# Side-chain replacements in an antibody Fv against a flavobacterial ABM domain

The binder covers a largely helical surface of an ABM domain-containing protein from Flavobacteriia. Glutamates, asparagines and a leucine line one helix, with a charged loop before it and strand residues alongside.

Target sequence: MFVRIVKMSFQPEKIEEFLNNFNSKKEFIRNSPGCRLLELYRDKTNPDIFFTYSYWDTEQDLENYRSSDLFKGVWAQTKALFNAKPLAWSVDKVDSLK

Starting antibody Fv: VH: EVQLQQSGAEIVRSGASVKLSCAASGFTDGNFFAHWVKQRPEQGLEWIGWIFLSYGFTAYAPKFQGKATMTADTSSNTAYLQLSRLTSEDTAVYFCNGRVYLPGGGILDYWGQGTTLTVSS VL: DVLMTQTPLSLPVSLGDQASISCRSSQSLVDSEGENYLEWYLQKPGQSPKLLIYKASNRYSGVPDRFSGSGSGTDFTLKISRVEAEDLGVYYCFQRMHSNRTFGGGTKLEIK

This is the structural model for those sequences.
Amino acid sequence: MFVRIVKMSFQPEKIEEFLNNFNSKKEFIRNSPGCRLLELYRDKTNPDIFFTYSYWDTEQDLENYRSSDLFKGVWAQTKALFNAKPLAWSVDKVDSLK
Amino acid sequence: EVQLQQSGAEIVRSGASVKLSCAASGFTDGNFFAHWVKQRPEQGLEWIGWIFLSYGFTAYAPKFQGKATMTADTSSNTAYLQLSRLTSEDTAVYFCNGRVYLPGGGILDYWGQGTTLTVSS
Amino acid sequence: DVLMTQTPLSLPVSLGDQASISCRSSQSLVDSEGENYLEWYLQKPGQSPKLLIYKASNRYSGVPDRFSGSGSGTDFTLKISRVEAEDLGVYYCFQRMHSNRTFGGGTKLEIK
Repeated sequence: MFVRIVKMSFQPEKIEEFLNNFNSKKEFIRNSPGCRLLELYRDKTNPDIFFTYSYWDTEQDLENYRSSDLFKGVWAQTKALFNAKPLAWSVDKVDSLK
Repeated sequence: EVQLQQSGAEIVRSGASVKLSCAASGFTDGNFFAHWVKQRPEQGLEWIGWIFLSYGFTAYAPKFQGKATMTADTSSNTAYLQLSRLTSEDTAVYFCNGRVYLPGGGILDYWGQGTTLTVSS
Repeated sequence: DVLMTQTPLSLPVSLGDQASISCRSSQSLVDSEGENYLEWYLQKPGQSPKLLIYKASNRYSGVPDRFSGSGSGTDFTLKISRVEAEDLGVYYCFQRMHSNRTFGGGTKLEIK
């Protein structure tokens, strides 16, 4: 299991469209094979910046999702709303304290 | 059919607070925006802000930061506008406007009937 | 703040006339893809505002085709090709390009 982090920066006028779209698609994304968590964050200082934080069982599961018609549709709609190039990381959890 | 039902008229003392409501019927979730708009007697429209009900995310016009607080109850699909430290300048009709953005660039747009707030000295 | 200036403030007409209302923005309302984030609303006496036009030129569902919007960037126009009694009221432009959304001051369409 690893973590996928995506940073997205939106045109301010298109944030409302992003929120509607993500909210209608989030359950389908969360139910993708191998997805164990999906969270959306907004930066506390710059309201144009959002992050997704997701857990995936394997890199192959993430790649299967990224190759899917679901991802291609969601991403095509979403990337038209950005004002800067998105950044993404696949990371291992090194430590976790509860 | 979607409808926005706003709470009834209010008469409130200067210095007090008030909480106005806007209940959406015909929705099954909070996947919409509630915008709040102020109209003083015989004056134009002022945008206060929006709240996205599902996430409770807000944006405020700078003029209304510290004056207005928007909240939502997703279980009842109701948006709230709280106004604090009321003065005579807060005497107005307050409208809620529901907005949904659709795939393909379309929109849905609904208006409540307005709530009259009178601030007495 | 984005200032939205409407002209005229009052527009007296006879029924059946063409009417034209101008809205100017102090900042551009067009995005990098050419979309203009300008809306037109009508508020009839004693009623809530109702959406007529969004993205400068798109008629909202149920709006008669005698209403048309045009313009780009900073200059926008609402036209009514044949004014009817139900068109009387105050027209507002509204921008949602910038985070602090702003209305124009209004144009009252009234009978001569």

Residues are numbered sequentially along each chain, not by an antibody scheme. Binder residues carry the prefix VH or VL, and all others belong to the target. Every structure here is predicted, and every effect comes from a computed assessment of the interface, not from measurement. Each round is compared with the working design, the best so far.

## VH loops on the helix and the VL rim

Round 1 makes the replacement VH W50I in CDR-H2, which is predicted to weaken binding greatly. The tryptophan rests against target E16, and with isoleucine the complex cannot be modelled reliably. A short, branched side chain probably cannot supply the broad surface of the indole.

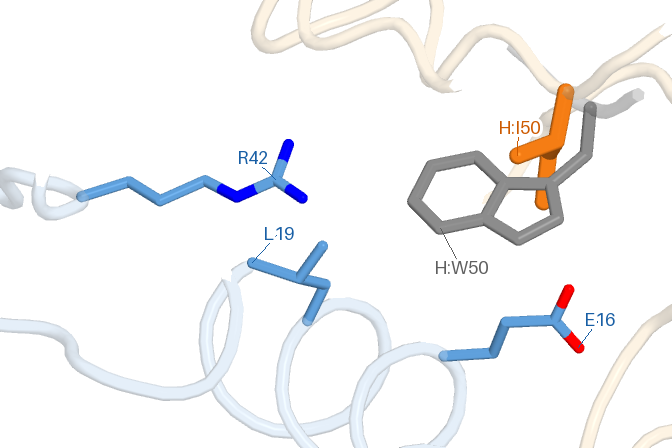
VH W50I is shown near target E16, L19 and R42, with the old side chain in gray, the new one in orange and target residues in blue. These views use one predicted model apiece and draw its polar contacts as dashes; the text counts only contacts that most of the models share.

Round 2 combines VH N31S in CDR-H1 with VL E33D in CDR-L1, and predicted binding is reduced. VH N31 hydrogen-bonds to target N20 and N23, while VL E33 forms a salt bridge with target K14. The shorter side chains may reach these partners poorly, but the variant has no dependable structure and this round cannot separate their effects.

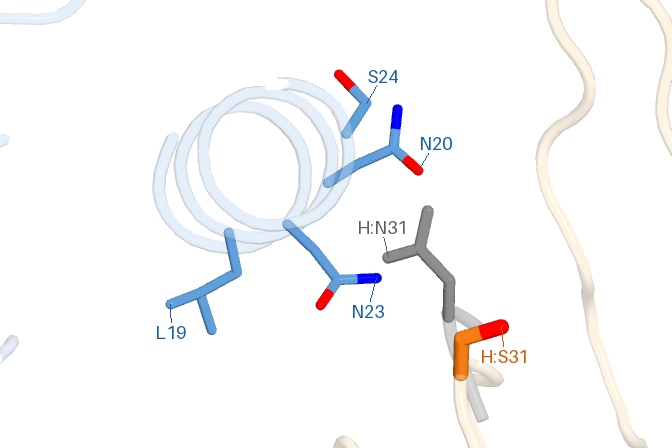
VH N31S is shown with target L19, N20, N23 and S24.

In round 3, VH F33K in CDR-H1 is predicted to be strongly deleterious. The phenylalanine lies across target E16, L19 and N20, whereas the lysine variant finds no clear binding mode. A positive charge near E16 apparently does not make up for the ring.

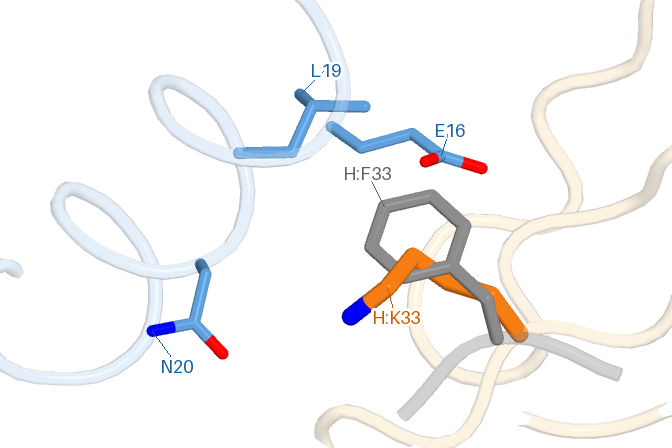
VH F33K is shown with target E16, L19 and N20.

Round 4 tests VH N31S alone, and it is predicted to diminish binding. Serine keeps a hydrogen bond to target N23 but loses the bonding to N20. VH F33 also loses contact with N20, VH Y101 with E17, and VL E33 with K14, although VH W50 and VH Y55 gain contacts. The longer amide seems better able to span the target asparagines, and its loss could account for round 2.

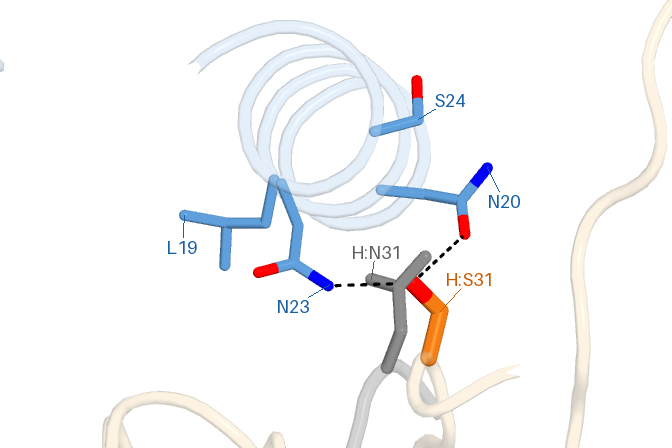
VH N31S appears beside target L19, N20, N23 and S24.

With VL Y37F in CDR-L1, in round 5, predicted binding is essentially unchanged. The ring still lies against target E13 and now also meets K14, suggesting that the hydroxyl contributes little. The working design keeps tyrosine.

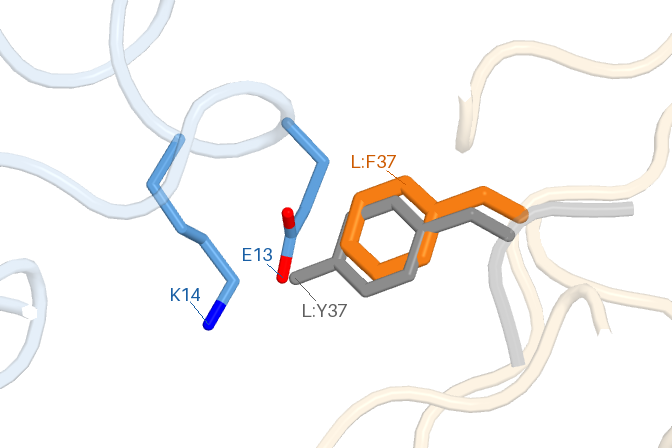
VL Y37F is shown with target E13 and K14.

Round 6 pairs VH S54D in CDR-H2 with VH Y101G in CDR-H3, and the variant is far less likely to bind, by the model. VH S54 hydrogen-bonds to target N23, and VH Y101 covers E16, E17 and N20, with hydrogen bonds to E16 and N20. The variant's placement is uncertain. Glycine removes a large contact surface and aspartate brings charge to an already acidic helix, so either could be responsible.

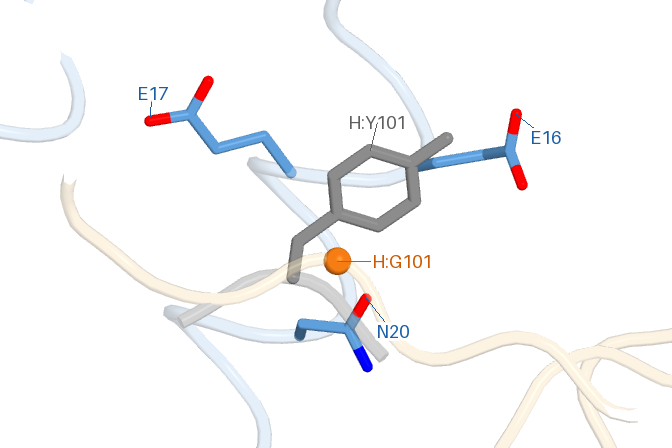
VH Y101G is shown with target E16, E17 and N20.

In round 7, VH F52L in CDR-H2 is predicted to diminish binding sharply. The phenylalanine sits over target L19, N20 and N23, and no trustworthy complex emerges with leucine. Because leucine is also hydrophobic, the size and flatness of the ring probably matter.

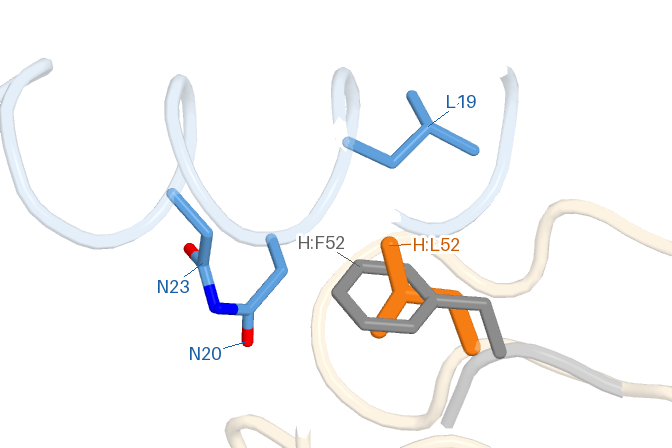
VH F52L is shown with target L19, N20 and N23.

Round 8 introduces VH F32R and VH F33Q in CDR-H1, and predicted binding is greatly reduced. VH F32 only grazes target N20, whereas VH F33 presses against E16, L19 and N20. The new contacts cannot be assigned. Lost packing and a distorted loop are both plausible, and neither replacement is isolated.

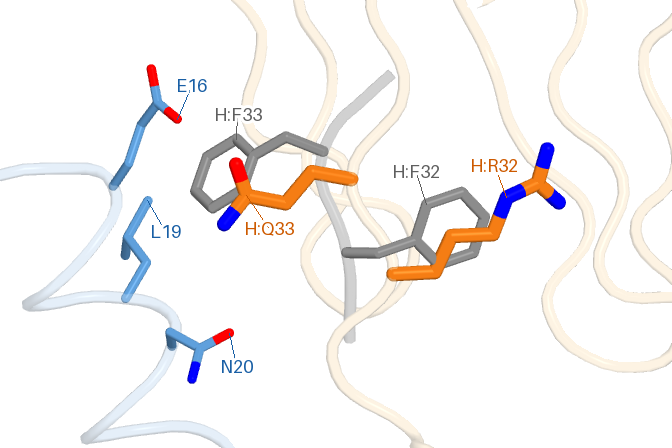
VH F33Q and VH F32R are shown with target E16, L19 and N20.

VH F33M, in round 9, is predicted to weaken binding severely. Methionine preserves nonpolar character, yet the complex is again poorly defined. As with lysine and glutamine, a flexible chain seems a poor substitute for a rigid ring over target E16, L19 and N20.

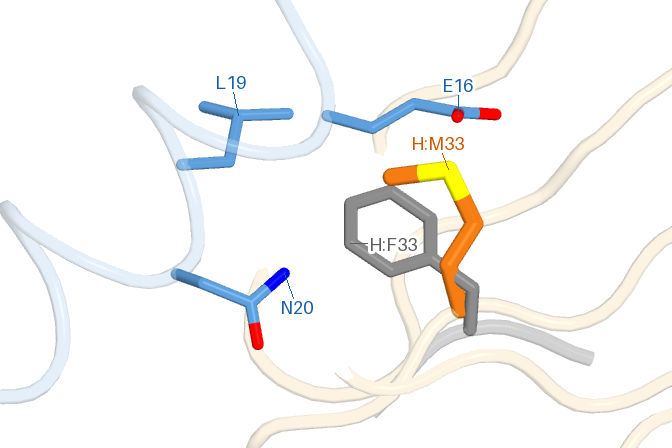
VH F33M is shown with target E16, L19 and N20.

## CDR-H3 and the VL contacts with the charged loop

Round 10 combines VH D109N in CDR-H3 with VL M97F in CDR-L3, and the pair is predicted to boost binding. VH residue 109 has no persistent target contact in either form, and VL residue 97 lies against target E13 in both. The ring may pack better, or removing a negative charge may suit this acidic surface, but the contacts do not explain the gain. Both replacements enter the working design, which until now is the starting Fv.

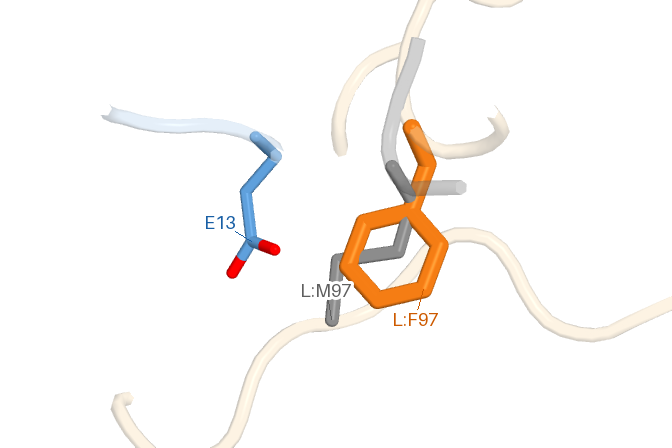
VL M97F is shown with target E13.

In round 11, VH Y101K is predicted to be highly deleterious. The backbone hydrogen bond to target N20 survives, but the hydrogen bond to E16 and the packing along E16, E17 and N20 disappear. Lysine forms no salt bridge with either glutamate, and added contacts from VH W50 and VH Y55 do not compensate. This suggests a need for the aromatic side chain, consistent with round 6.

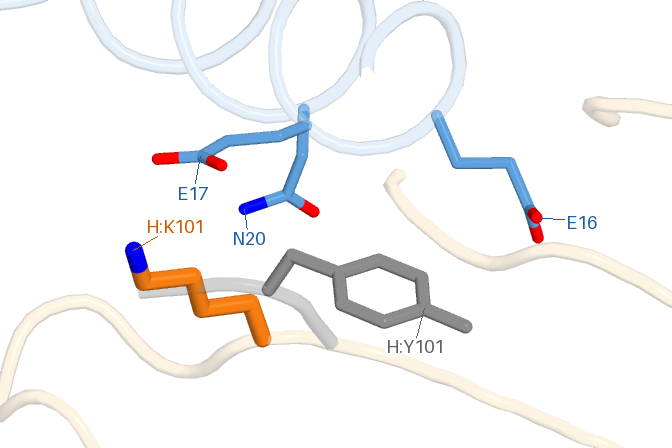
VH Y101K is shown with target E16, E17 and N20.

Round 12 makes VH P103V in CDR-H3 together with VL E33V, a combination predicted to be about neutral. VH V103 preserves the proline's contact with target Q77. VL V33 gives up the salt bridge to K14, while VL Y37 comes into contact with that lysine. The bridge may be dispensable, or the two replacements may offset each other. Neither is retained.

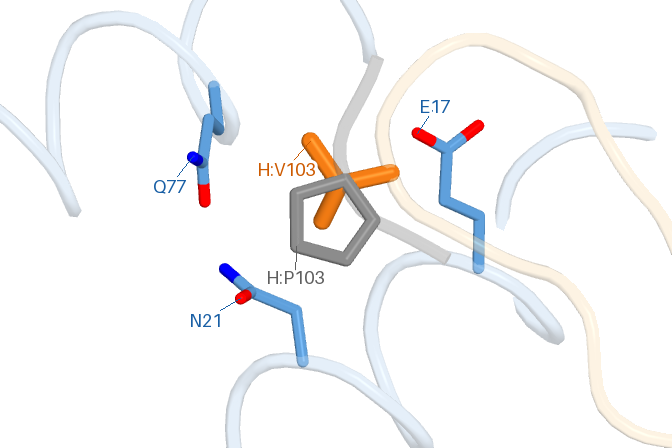
VH P103V is shown with target E17, N21 and Q77.

VL D31N in CDR-L1, in round 13, is predicted to strengthen binding. The aspartate forms a salt bridge with target K14 but also sits close to the negative charge of E13. Asparagine hydrogen-bonds to E13 instead, and K14 gains a salt bridge with VL E35. The neutral amide probably relieves repulsion while leaving the lysine well partnered. This replacement joins the working design.

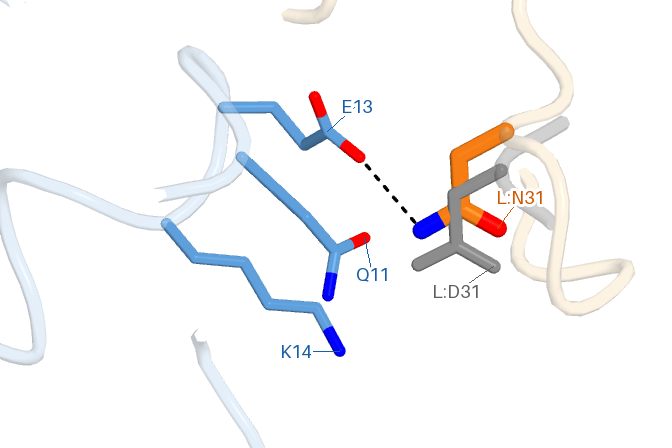
VL D31N is shown with target Q11, E13 and K14.

## Rings around target L19 and the interface margins

Round 14 pairs VH Y55F in CDR-H2 with VL S32K in CDR-L1, and predicted binding is reduced. Without the hydroxyl, VH F55 loses the hydrogen bond to target N23, although its packing extends from L19 and N23 to F22 and L40. VL S32 only brushes Q11, whereas the lysine hydrogen-bonds to the backbone of target F82. Meanwhile, VL E33 leaves K14 for Q11, and VL K55 approaches the like-charged K14. Either site could contribute.

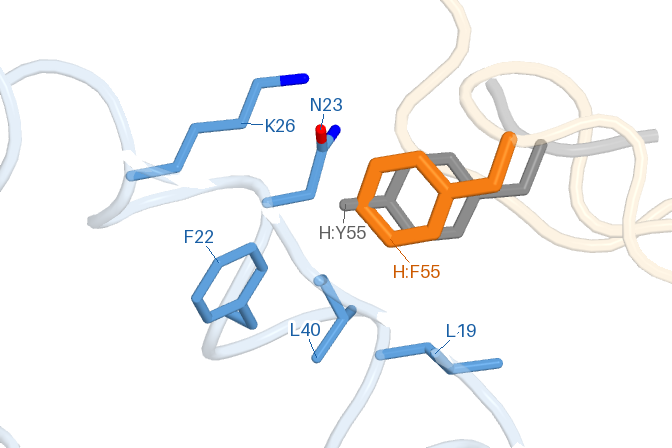
VH Y55F is shown with target L19, F22, N23, K26 and L40.

Round 15 isolates VH Y55F, which is predicted to weaken binding. The ring again reaches target F22 and L40 while losing the hydrogen bond to N23, and VH P103 parts from Q77. The hydroxyl appears to be worth more than the added nonpolar contact.

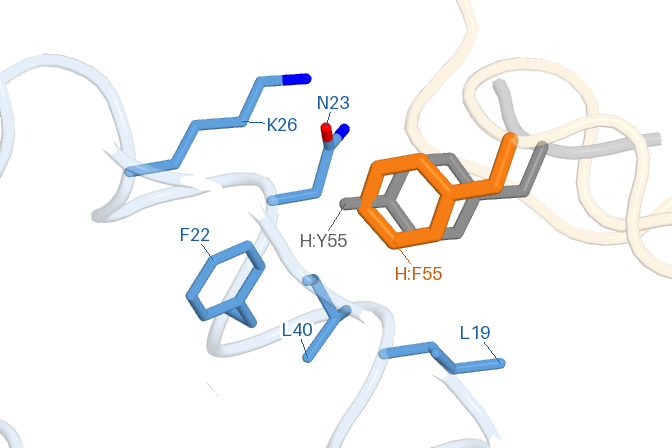
VH Y55F appears among target L19, F22, N23, K26 and L40.

With VH F33A, in round 16, the Fv is less likely to bind, by the model. Alanine still touches target E16 but no longer reaches L19 or N20. VH N31 and VH H35 gain contacts, while VH F52 loses N23, VH P103 loses Q77 and VL N31 loses E13. The missing ring is again the likely cause. The penalty is milder than with the longer replacements, but the working design has changed since those rounds.

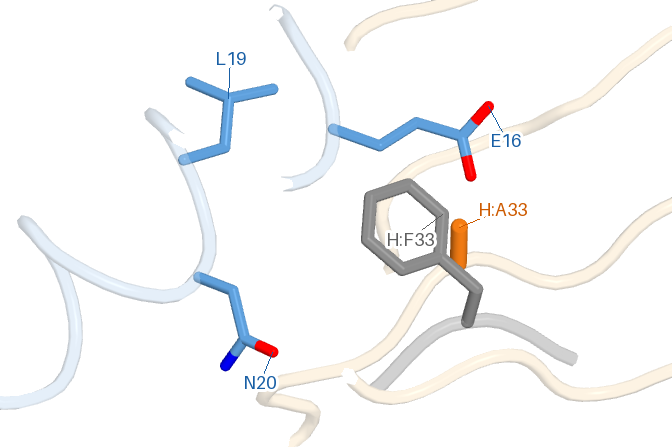
VH F33A is shown with target E16, L19 and N20.

In round 17, VH P103G with VL E33S is predicted to be deleterious. The contact with target Q77 and the salt bridge to K14 both vanish. K14 gains a hydrogen bond from VL Y37 but also lies near VL K55. Since round 12 tolerates loss of the bridge, lost packing or added flexibility at glycine may be responsible, although neither replacement is tested alone.

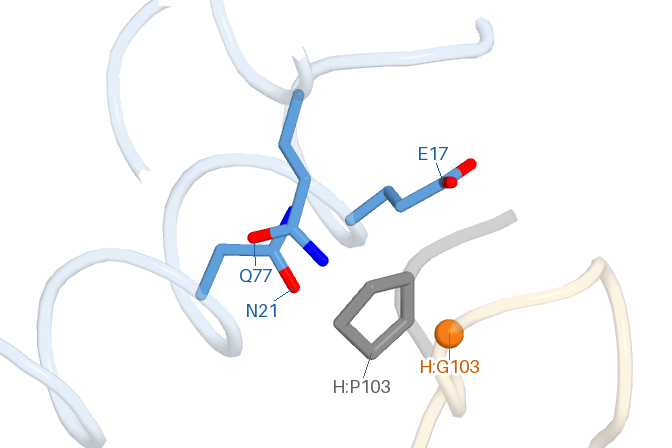
VH P103G is shown with target E17, N21 and Q77.

Round 18 combines VH F52Y with VH P103G and is predicted to diminish binding greatly. Tyrosine keeps the ring's contacts and adds hydrogen bonds to target N20, N23 and the L19 backbone. Glycine again loses Q77, VL N31 loses its bond to E13, and VL K55 nears K14. Burying a hydroxyl may cost more than its new bonds return, but the contacts do not clearly explain the size of the loss or how the replacements share it.

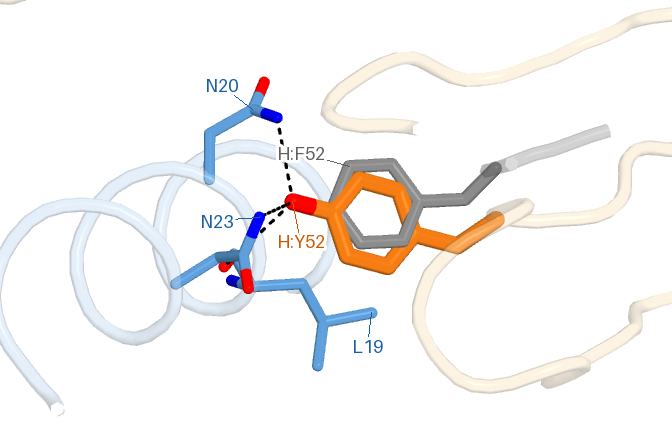
VH F52Y is shown with target L19, N20 and N23.

## The interface as a whole

The best design is the working design from round 13, carrying VH D109N, VL M97F and VL D31N. Its predicted binding is greatly improved over the start, and its interface is modelled with moderate confidence.

Final Fv: VH: EVQLQQSGAEIVRSGASVKLSCAASGFTDGNFFAHWVKQRPEQGLEWIGWIFLSYGFTAYAPKFQGKATMTADTSSNTAYLQLSRLTSEDTAVYFCNGRVYLPGGGILNYWGQGTTLTVSS VL: DVLMTQTPLSLPVSLGDQASISCRSSQSLVNSEGENYLEWYLQKPGQSPKLLIYKASNRYSGVPDRFSGSGSGTDFTLKISRVEAEDLGVYYCFQRFHSNRTFGGGTKLEIK

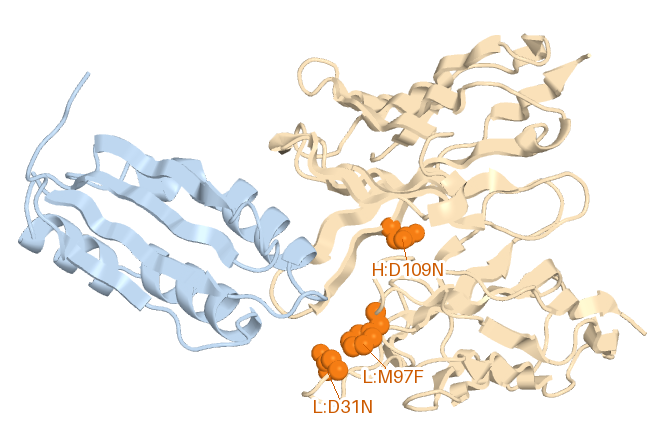
The final complex is shown with the target in pale blue, the binder in pale orange and the side chains that differ from the start as orange spheres.

The predictions favor an aromatic surface over target E16 to N23, built from VH F33, VH W50, VH F52 and VH Y101. They also favor polar partners for target N20 and N23, notably the amide of VH N31 and the hydroxyl of VH Y55. VL R96 and VL R101 form salt bridges with E16, and VH F57 covers L19 and R42, although these positions are untested.

Beside target E13, the predictions prefer a neutral amide to an acid at VL 31, accept either tyrosine or phenylalanine at VL 37, and support VL F97 as a pair with VH N109. Proline or valine at VH 103 maintains contact with Q77. The predictions argue against exchanging the central rings for aliphatic or charged side chains, shortening VH N31 or removing the VH Y55 hydroxyl. On the evidence of paired replacements only, they also disfavor glycine at VH 103 and tyrosine at VH 52.